The target is acyl carrier protein from Micromonospora.

Target sequence: MDFENTKSVVMDIAKGLDIDVTKITESGDRFDDLDVDSLTVMDLISRVEVAFGIELPDSALNSIESVSGLVDYVAEATA

Starting antibody Fv, with VH and VL each numbered sequentially: VH: QVQLQQSGAELMKPGASVKISCKATGYTSTSPFYAWVKQRPGHGLEWIGEIYTKTGYANYNEKFKGKATFTADTSSNTAYMQLSSLTSEDSAVYYCARLELGKKMKIYWGQGTTLTVSS VL: DIQMTQTTSSLSASLGDRVTISCRASQDIYQLLNWYQQKPDGTVKLLIYYANNLYSGVPSRFSGSGSGTDYSLTISNLEQEDIATYFCQQFRKLPLTFGGGTKLEIK

Folding the sequences together gives this model.
């Protein structure tokens, strides 16, 4: 799956978890800046793992702090 | 009022394959996840895996890789699980569950499909 | 894999009782846990999501609590329709796993 399709899927899942994706360009895409708690971030990552047929190691979970960071990781993992 | 209707009970011989369907009605989401769950008597519930209908990708429990294959037909809002090379260990009730993303978590279960594999 | 343990497989109680069903994870699951009810006819329904959020349409006598590895489902003022088997499920890490279930019977 190419990068733009990957981003689109991740954004759809984030929106479906009630993350306000319309604010990303204005507020930045860090989870802290989007007022997303850690429970929702972990749920987002779990749903993305299923949606792309991948499994993220725990070390990656500690380094992903933004929506774009998640998209970059997924795009690399599915290349 | 989401409803999941699974296909009817199956009686199969060892070595055969079977395809169980799970049709959704009354839904408001067009890109759900479908999970499949196995329940044998005396063995609680086992997660077989999940498919995301928008991508068509699935994640399988390692225990069921090679046994189960998931597909989905978005035009009919129906998910499918195929079980191959059936053995008596595959005799169980199989559930589908539909996860709809939204502000509140929405999970709906089908009624279950009983599979009996006997020689 | 994350193992989910419900040490009580069967529980008998009286109408009006308060019962607590325990579920323990083999590692921290950060409250990424659901509780399900399976009626004797096989019908399965979500009761509690994210460890402590009551699902829509579920009676308020059901509640969930816990954090880390230790979680519980509490049913207050037990009613006849609460005869069922109760399962916890973690969704922190794939593969998703269920507890072994706790069958609740009313004397």
């Amino acid at each position: 799956m190419d990068f733009e399709n990957t981003k689109s899927v991740v954004m759809d899942i984030a929106k479906g978890l009630d993350i306000d994706v319309t604010k990303i360009t204005e507020s930045g895409d860090r989870f802290d800046d989007l007022d997303v708690d850690s429970l929702t971030v972990m749920d987002l990552i779990s749903r993305v793992e299923v949606a792309f047929g991948i499994e993220l190691p725990d070390s990656a979970l500690n380094s992903i702090e933004s929506v774009s960071g998640l998209v970059d990781y997924v795009a690399e993992a599915t290349a | 009022q989401v409803q999941l209707q699974q296909s009817g009970a199956e009686l199969m011989k060892p070595g055969a394959s079977v395809k169980i369907s799970c049709k959704a009605t009354g839904y408001t989401s067009t890109s759900p996840f479908y999970a499949w769950v196995k329940q044998r008597p005396g063995h609680g519930l086992e997660w077989i895996g999940e498919i995301y209908t928008k991508t068509g990708y699935a994640n399988y429990n390692e225990k069921f890789k090679g046994k189960a294959t998931f597909t989905a037909d978005t035009s009919s809002n129906t998910a499918y699980m195929q079980l191959s090379s059936l053995t008596s260990e595959d005799s169980a009730v199989y559930y589908c569950a539909r996860l709809e993303l939204g502000k509140k978590m929405k999970i709906y279960w089908g009624q279950g499909t009983t599979l009996t594999v006997s020689s | 894999d994350i193992q989910m343990t419900q040490t009580t497989s069967s529980l008998s109680a009286s109408l009006g009782d308060r019962v607590t069903i325990s579920c323990r994870a083999s590692q921290d699951i950060y409250q990424l846990l659901n509780w399900y009810q399976q009626k004797p006819d096989g019908t399965v329904k979500l009761l509690i999501y994210y460890a402590n959020n009551l699902y829509s349409g579920v009676p308020s006598r059901f509640s969930g609590s816990g954090s880390g590895t230790d979680y519980s489902l509490t049913i207050s003022n037990l009613e006849q329709e609460d005869i069922a088997t109760y399962f916890c499920q973690q969704f922190r890490k794939l593969p998703l796993t269920f507890g072994g279930g706790t069958k609740l019977e009313i004397k």

All structures and binding outcomes here are computed predictions, not measurements.

## Mutant 1: VH Tyr57Lys

VH Tyr57, in CDR-H2, packs against target Met1, Ala51 and Phe52. Lysine is predicted to be damaging, and the starting design stays. The complex cannot be placed reliably, possibly because a charged side chain suits this nonpolar patch poorly.

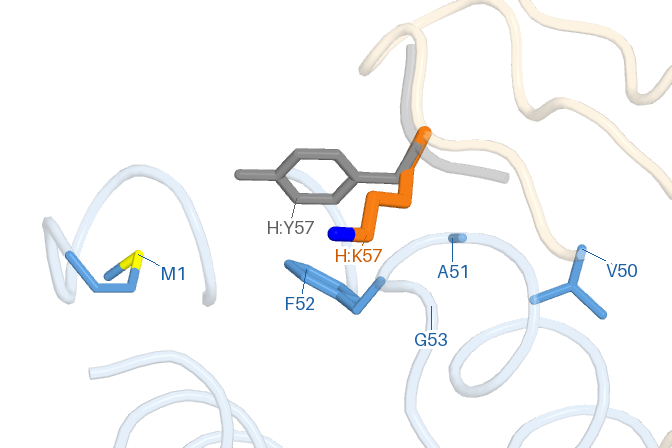
VH Tyr57Lys near target Met1, Ala51 and Phe52, with the old side chain gray, the new one orange and target residues blue. Here and below, any dashes link polar atoms that lie close in one sampled model; some don't hold up in repeat predictions, and the text doesn't count them.

## Mutant 2: VH Tyr57Ile

Isoleucine replaces the same tyrosine on the nonpolar patch. The mutant ranks about level with the starting design and is not kept. Ile57 retains only target Phe52, suggesting that a smaller hydrophobic side chain suffices.

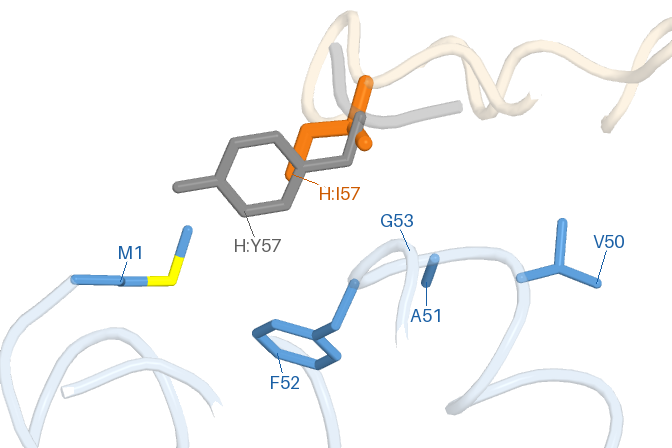
VH Tyr57Ile near target Met1, Ala51 and Phe52.

## Mutant 3: VH Lys54Gly and Tyr57Ile

Tyr57Ile is paired with replacement of VH Lys54, which forms a salt bridge with target Asp12. The predicted effect is positive, giving a new best design so far. Gly54 has no stable contact, Ile57 touches target Phe52, and VH Asn59 shifts its hydrogen bonding to the target Val50 backbone. Since Tyr57Ile alone is neutral, the gain appears to need Gly54, perhaps through added loop flexibility.

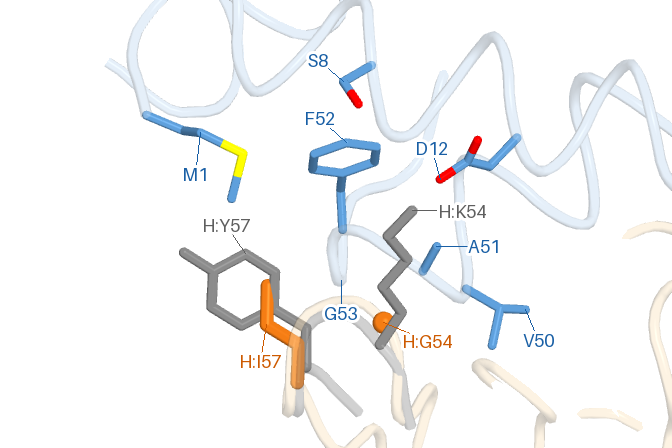
VH Lys54Gly and Tyr57Ile near target Asp12, Ala51 and Phe52.

## Mutant 4: VH Lys103Arg and VL Tyr30Glu

VH Lys103 grazes target Gly16 and Asp18, while VL Tyr30 rests on target Met42. The mutant ranks lower than the best design so far and is dropped. Arg103 packs against Asp18, but Glu30 only brushes target Leu39 and Met42. Lost hydrophobic packing may be responsible, although neither substitution is tested alone.

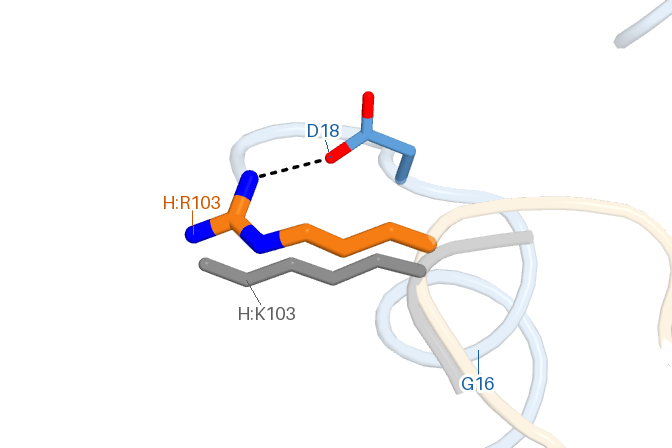
VH Lys103Arg near target Gly16 and Asp18.

## Mutant 5: VH Lys104Glu and Met105Pro

In CDR-H3, Lys104 has no persistent target contact and Met105 only skims target Arg47. The pair is predicted to be advantageous and is carried forward. Neither new residue holds a contact, but the VH Lys103 backbone gains a hydrogen bond to target Asp18. The benefit may come indirectly, through loop shape.

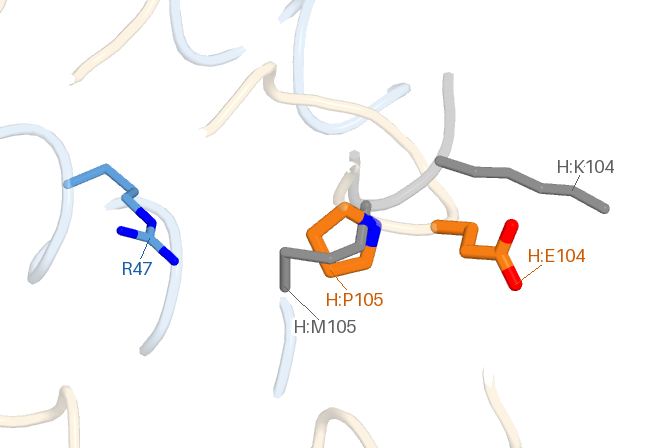
VH Lys104Glu and Met105Pro near target Arg47.

## Mutant 6: VH Tyr52Phe and VL Tyr30Arg

VH Tyr52 lies against target Ile13 and Ala51, and VL Tyr30 against target Met42. This mutant is far inferior by the score and is discarded. Both positions keep their packing, and Arg30 adds a hydrogen bond to target Asn62. Elsewhere, VL Arg92 loses a salt bridge with target Glu49, but the contacts do not readily explain so large a drop.

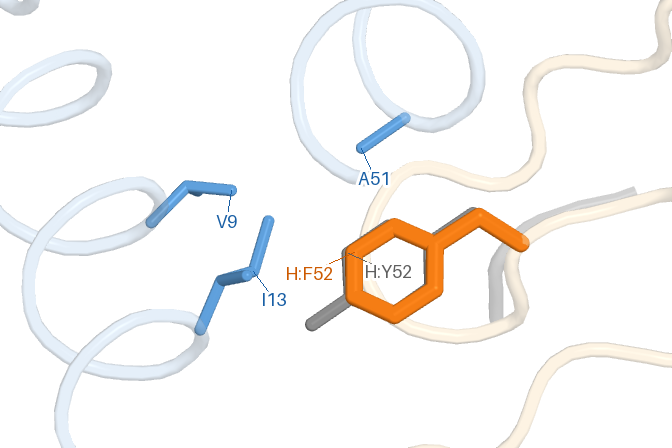
VH Tyr52Phe near target Val9, Ile13 and Ala51.

## Mutant 7: VH Lys103Asn and VL Leu32Pro

VH Lys103 contacts target Asp18, and VL Leu32 packs against target Leu39, Met42 and Asp43. The substitutions are predicted to destabilize the complex greatly and are not kept. No dependable binding geometry emerges. Proline may distort CDR-L1 and sacrifice helix packing, though Asn103 could also contribute.

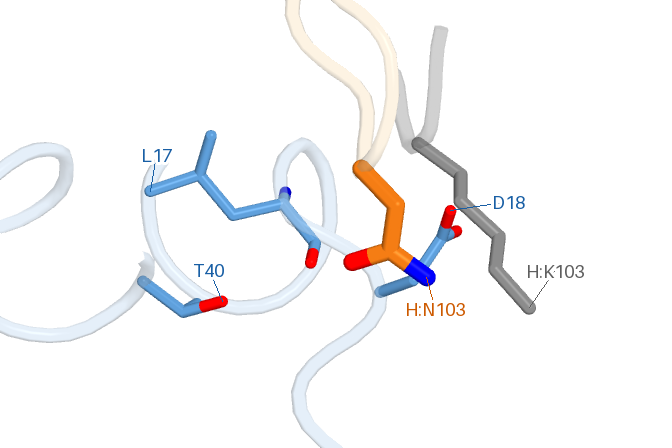
VH Lys103Asn near target Leu17, Asp18 and Thr40.

## Mutant 8: VL Leu96Phe

VL Leu96, in CDR-L3, makes no lasting contact with the target. Phenylalanine ranks higher, and this mutant becomes the best design so far. The larger side chain reaches target Val50. Filling space beside this hydrophobic residue apparently outweighs the loss of salt bridges from VL Arg92 and Lys93 to target Glu49 and Glu55.

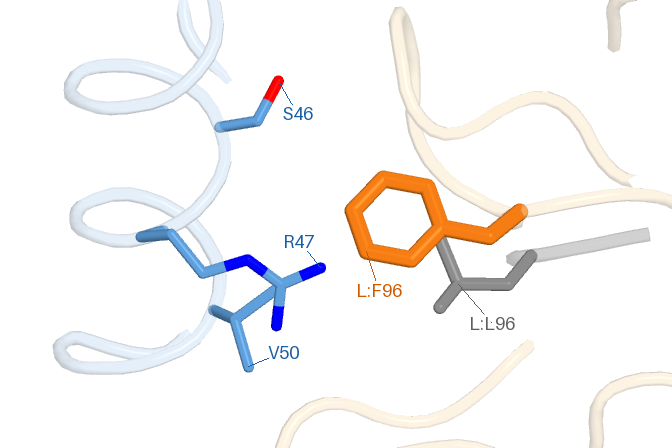
VL Leu96Phe near target Ser46, Arg47 and Val50.

## Mutant 9: VH Phe33Leu

VH Phe33, in CDR-H1, covers target Arg47, Val50 and Ala51. The predicted effect of leucine is strongly negative, so phenylalanine stays. Leu33 reaches only Val50, and the salt bridge between VH Glu50 and target Arg47 disappears. The broad ring probably helps hold the arginine in position.

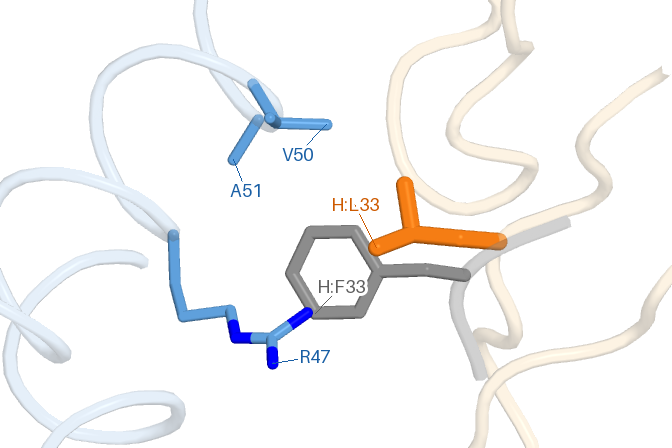
VH Phe33Leu near target Arg47, Val50 and Ala51.

## Mutant 10: VL Leu32Asn

VL Leu32 sits on the target helix at Leu39, Met42 and Asp43. Asparagine is inferior by the score and is not adopted. It makes only glancing contact with these residues, suggesting that a polar amide cannot replace leucine's hydrophobic packing.

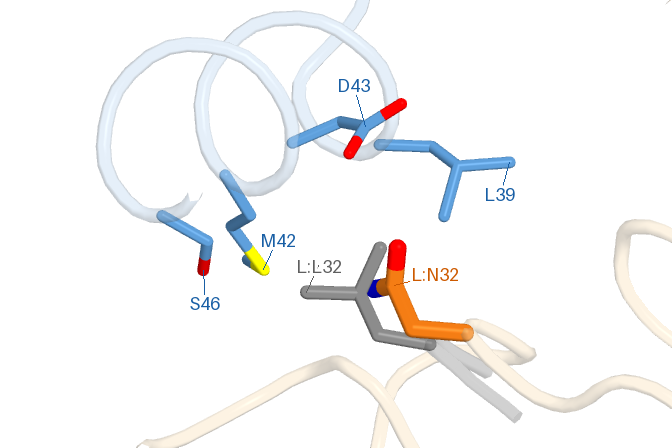
VL Leu32Asn near target Leu39, Met42 and Asp43.

## Mutant 11: VH Leu101Gln and VL Leu94His

VH Leu101 packs against target Ile13, Gly16 and Arg47, and VL Leu94 against target Glu49 and Glu55. The pair is predicted to be damaging and is set aside. Gln101 keeps only Gly16, while His94 just grazes target Ile54. Both positions lose packing, so either could account for the decline.

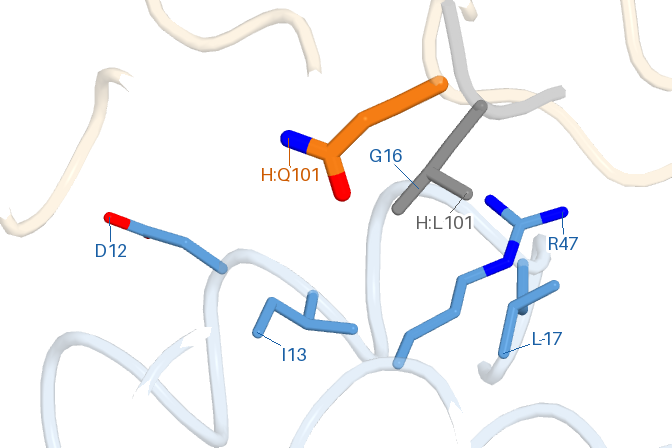
VH Leu101Gln near target Ile13, Gly16 and Arg47.

## Mutant 12: VL Phe91Gly and Leu94Lys

VL Phe91 touches target Asp43 and hydrogen-bonds through its backbone to target Ser46; VL Leu94 lies against target Glu49 and Glu55. Together the substitutions are predicted to stabilize the complex, and both join the best design so far. Gly91 preserves the Ser46 bond. Lys94 packs against target Glu49 and Val50 and hydrogen-bonds to the backbone of Glu49 and Ile54. Lysine plausibly suits the carbonyls at this helix end, although its effect is not separated from glycine's.

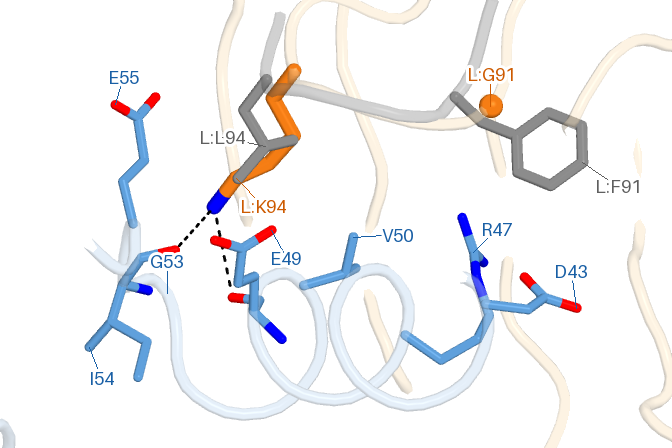
VL Phe91Gly and Leu94Lys near target Asp43, Glu49, Val50 and Ile54.

## Mutant 13: VH Phe33Arg

VH Phe33 now packs against target Arg47 and Val50. With arginine, the design ranks far lower, and the substitution is rejected. The modelled placement is uncertain. Losing the ring, as with leucine, is a likely cause, perhaps compounded by repulsion from Arg47.

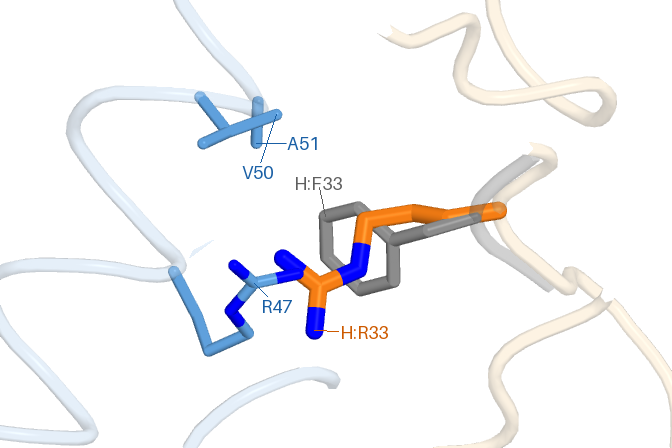
VH Phe33Arg, laid onto the earlier design's pose, near target Arg47, Val50 and Ala51.

## Mutant 14: VH Asn59Arg and VL Tyr30Phe

VH Asn59 packs against target Val50 and hydrogen-bonds to its backbone, while VL Tyr30 contacts target Met42. The pair is predicted to be severely damaging and is not retained. No reliable arrangement is available to inspect. Arginine may be too long for the site beside Val50, but a role for the missing tyrosine hydroxyl cannot be excluded.

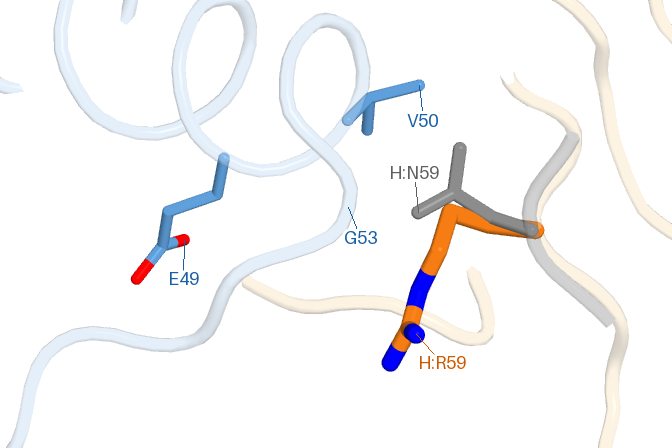
VH Asn59Arg near target Glu49, Val50 and Gly53.

## Mutant 15: VL Gly91Arg and Lys94Tyr

The VL Gly91 backbone bonds to target Ser46, and VL Lys94 to the backbone of target Glu49 and Ile54. The predicted effect is large and negative, leaving the best design so far unchanged. Tyr94 packs against target Glu49, Val50 and Glu55 and keeps the Ile54 bond. Arg91 lies close to target Arg47, which loses its contacts with VH Glu50 and Leu99. Charge repulsion is a plausible cause, though not isolated.

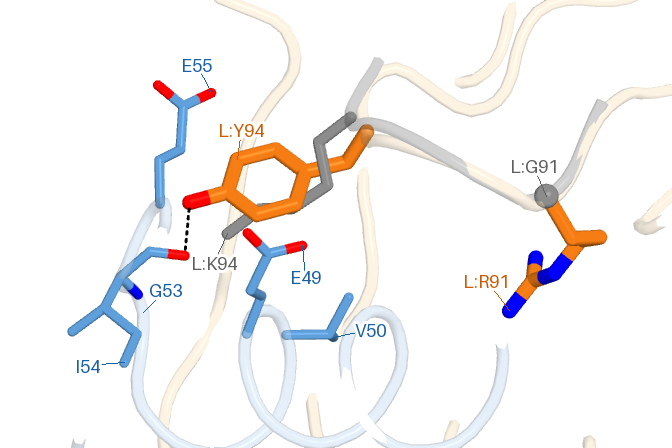
VL Gly91Arg and Lys94Tyr near target Glu49, Val50, Ile54 and Glu55.

## Final design and target preferences

Mutant 12 is the best overall, ranking far higher than the start with a confidently predicted interface. It carries VH Lys54Gly, Tyr57Ile, Lys104Glu and Met105Pro, with VL Phe91Gly, Leu94Lys and Leu96Phe.

Final sequence: VH: QVQLQQSGAELMKPGASVKISCKATGYTSTSPFYAWVKQRPGHGLEWIGEIYTGTGIANYNEKFKGKATFTADTSSNTAYMQLSSLTSEDSAVYYCARLELGKEPKIYWGQGTTLTVSS VL: DIQMTQTTSSLSASLGDRVTISCRASQDIYQLLNWYQQKPDGTVKLLIYYANNLYSGVPSRFSGSGSGTDYSLTISNLEQEDIATYFCQQGRKKPFTFGGGTKLEIK

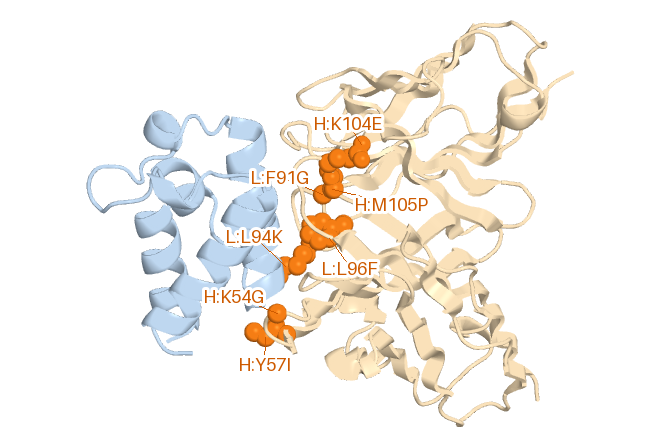
The final complex, with the target pale blue, the binder pale orange and side chains that differ from the start as orange spheres.

The predictions favor a binder that encloses target Arg47 and Val50, with aromatic rings at VH 33 and VL 96 and a salt bridge from VH Glu50 to Arg47. They also favor hydrophobic side chains at VL 32, against target Leu39 and Met42, and at VH 57, against target Phe52.

Support from paired substitutions is less direct. It favors keeping VH Tyr52 and Leu101 on target Ile13 and VL Tyr30 on target Met42, with VH Asn59, VL Gly91 and VL Lys94 hydrogen-bonding along the target helix and just past its end.

The predictions disfavor losing the VH 33 ring, placing polar or charged groups on the nonpolar patches, and bringing positive charge near target Arg47. Peripheral salt bridges, such as those to target Asp12 and Glu55, appear dispensable.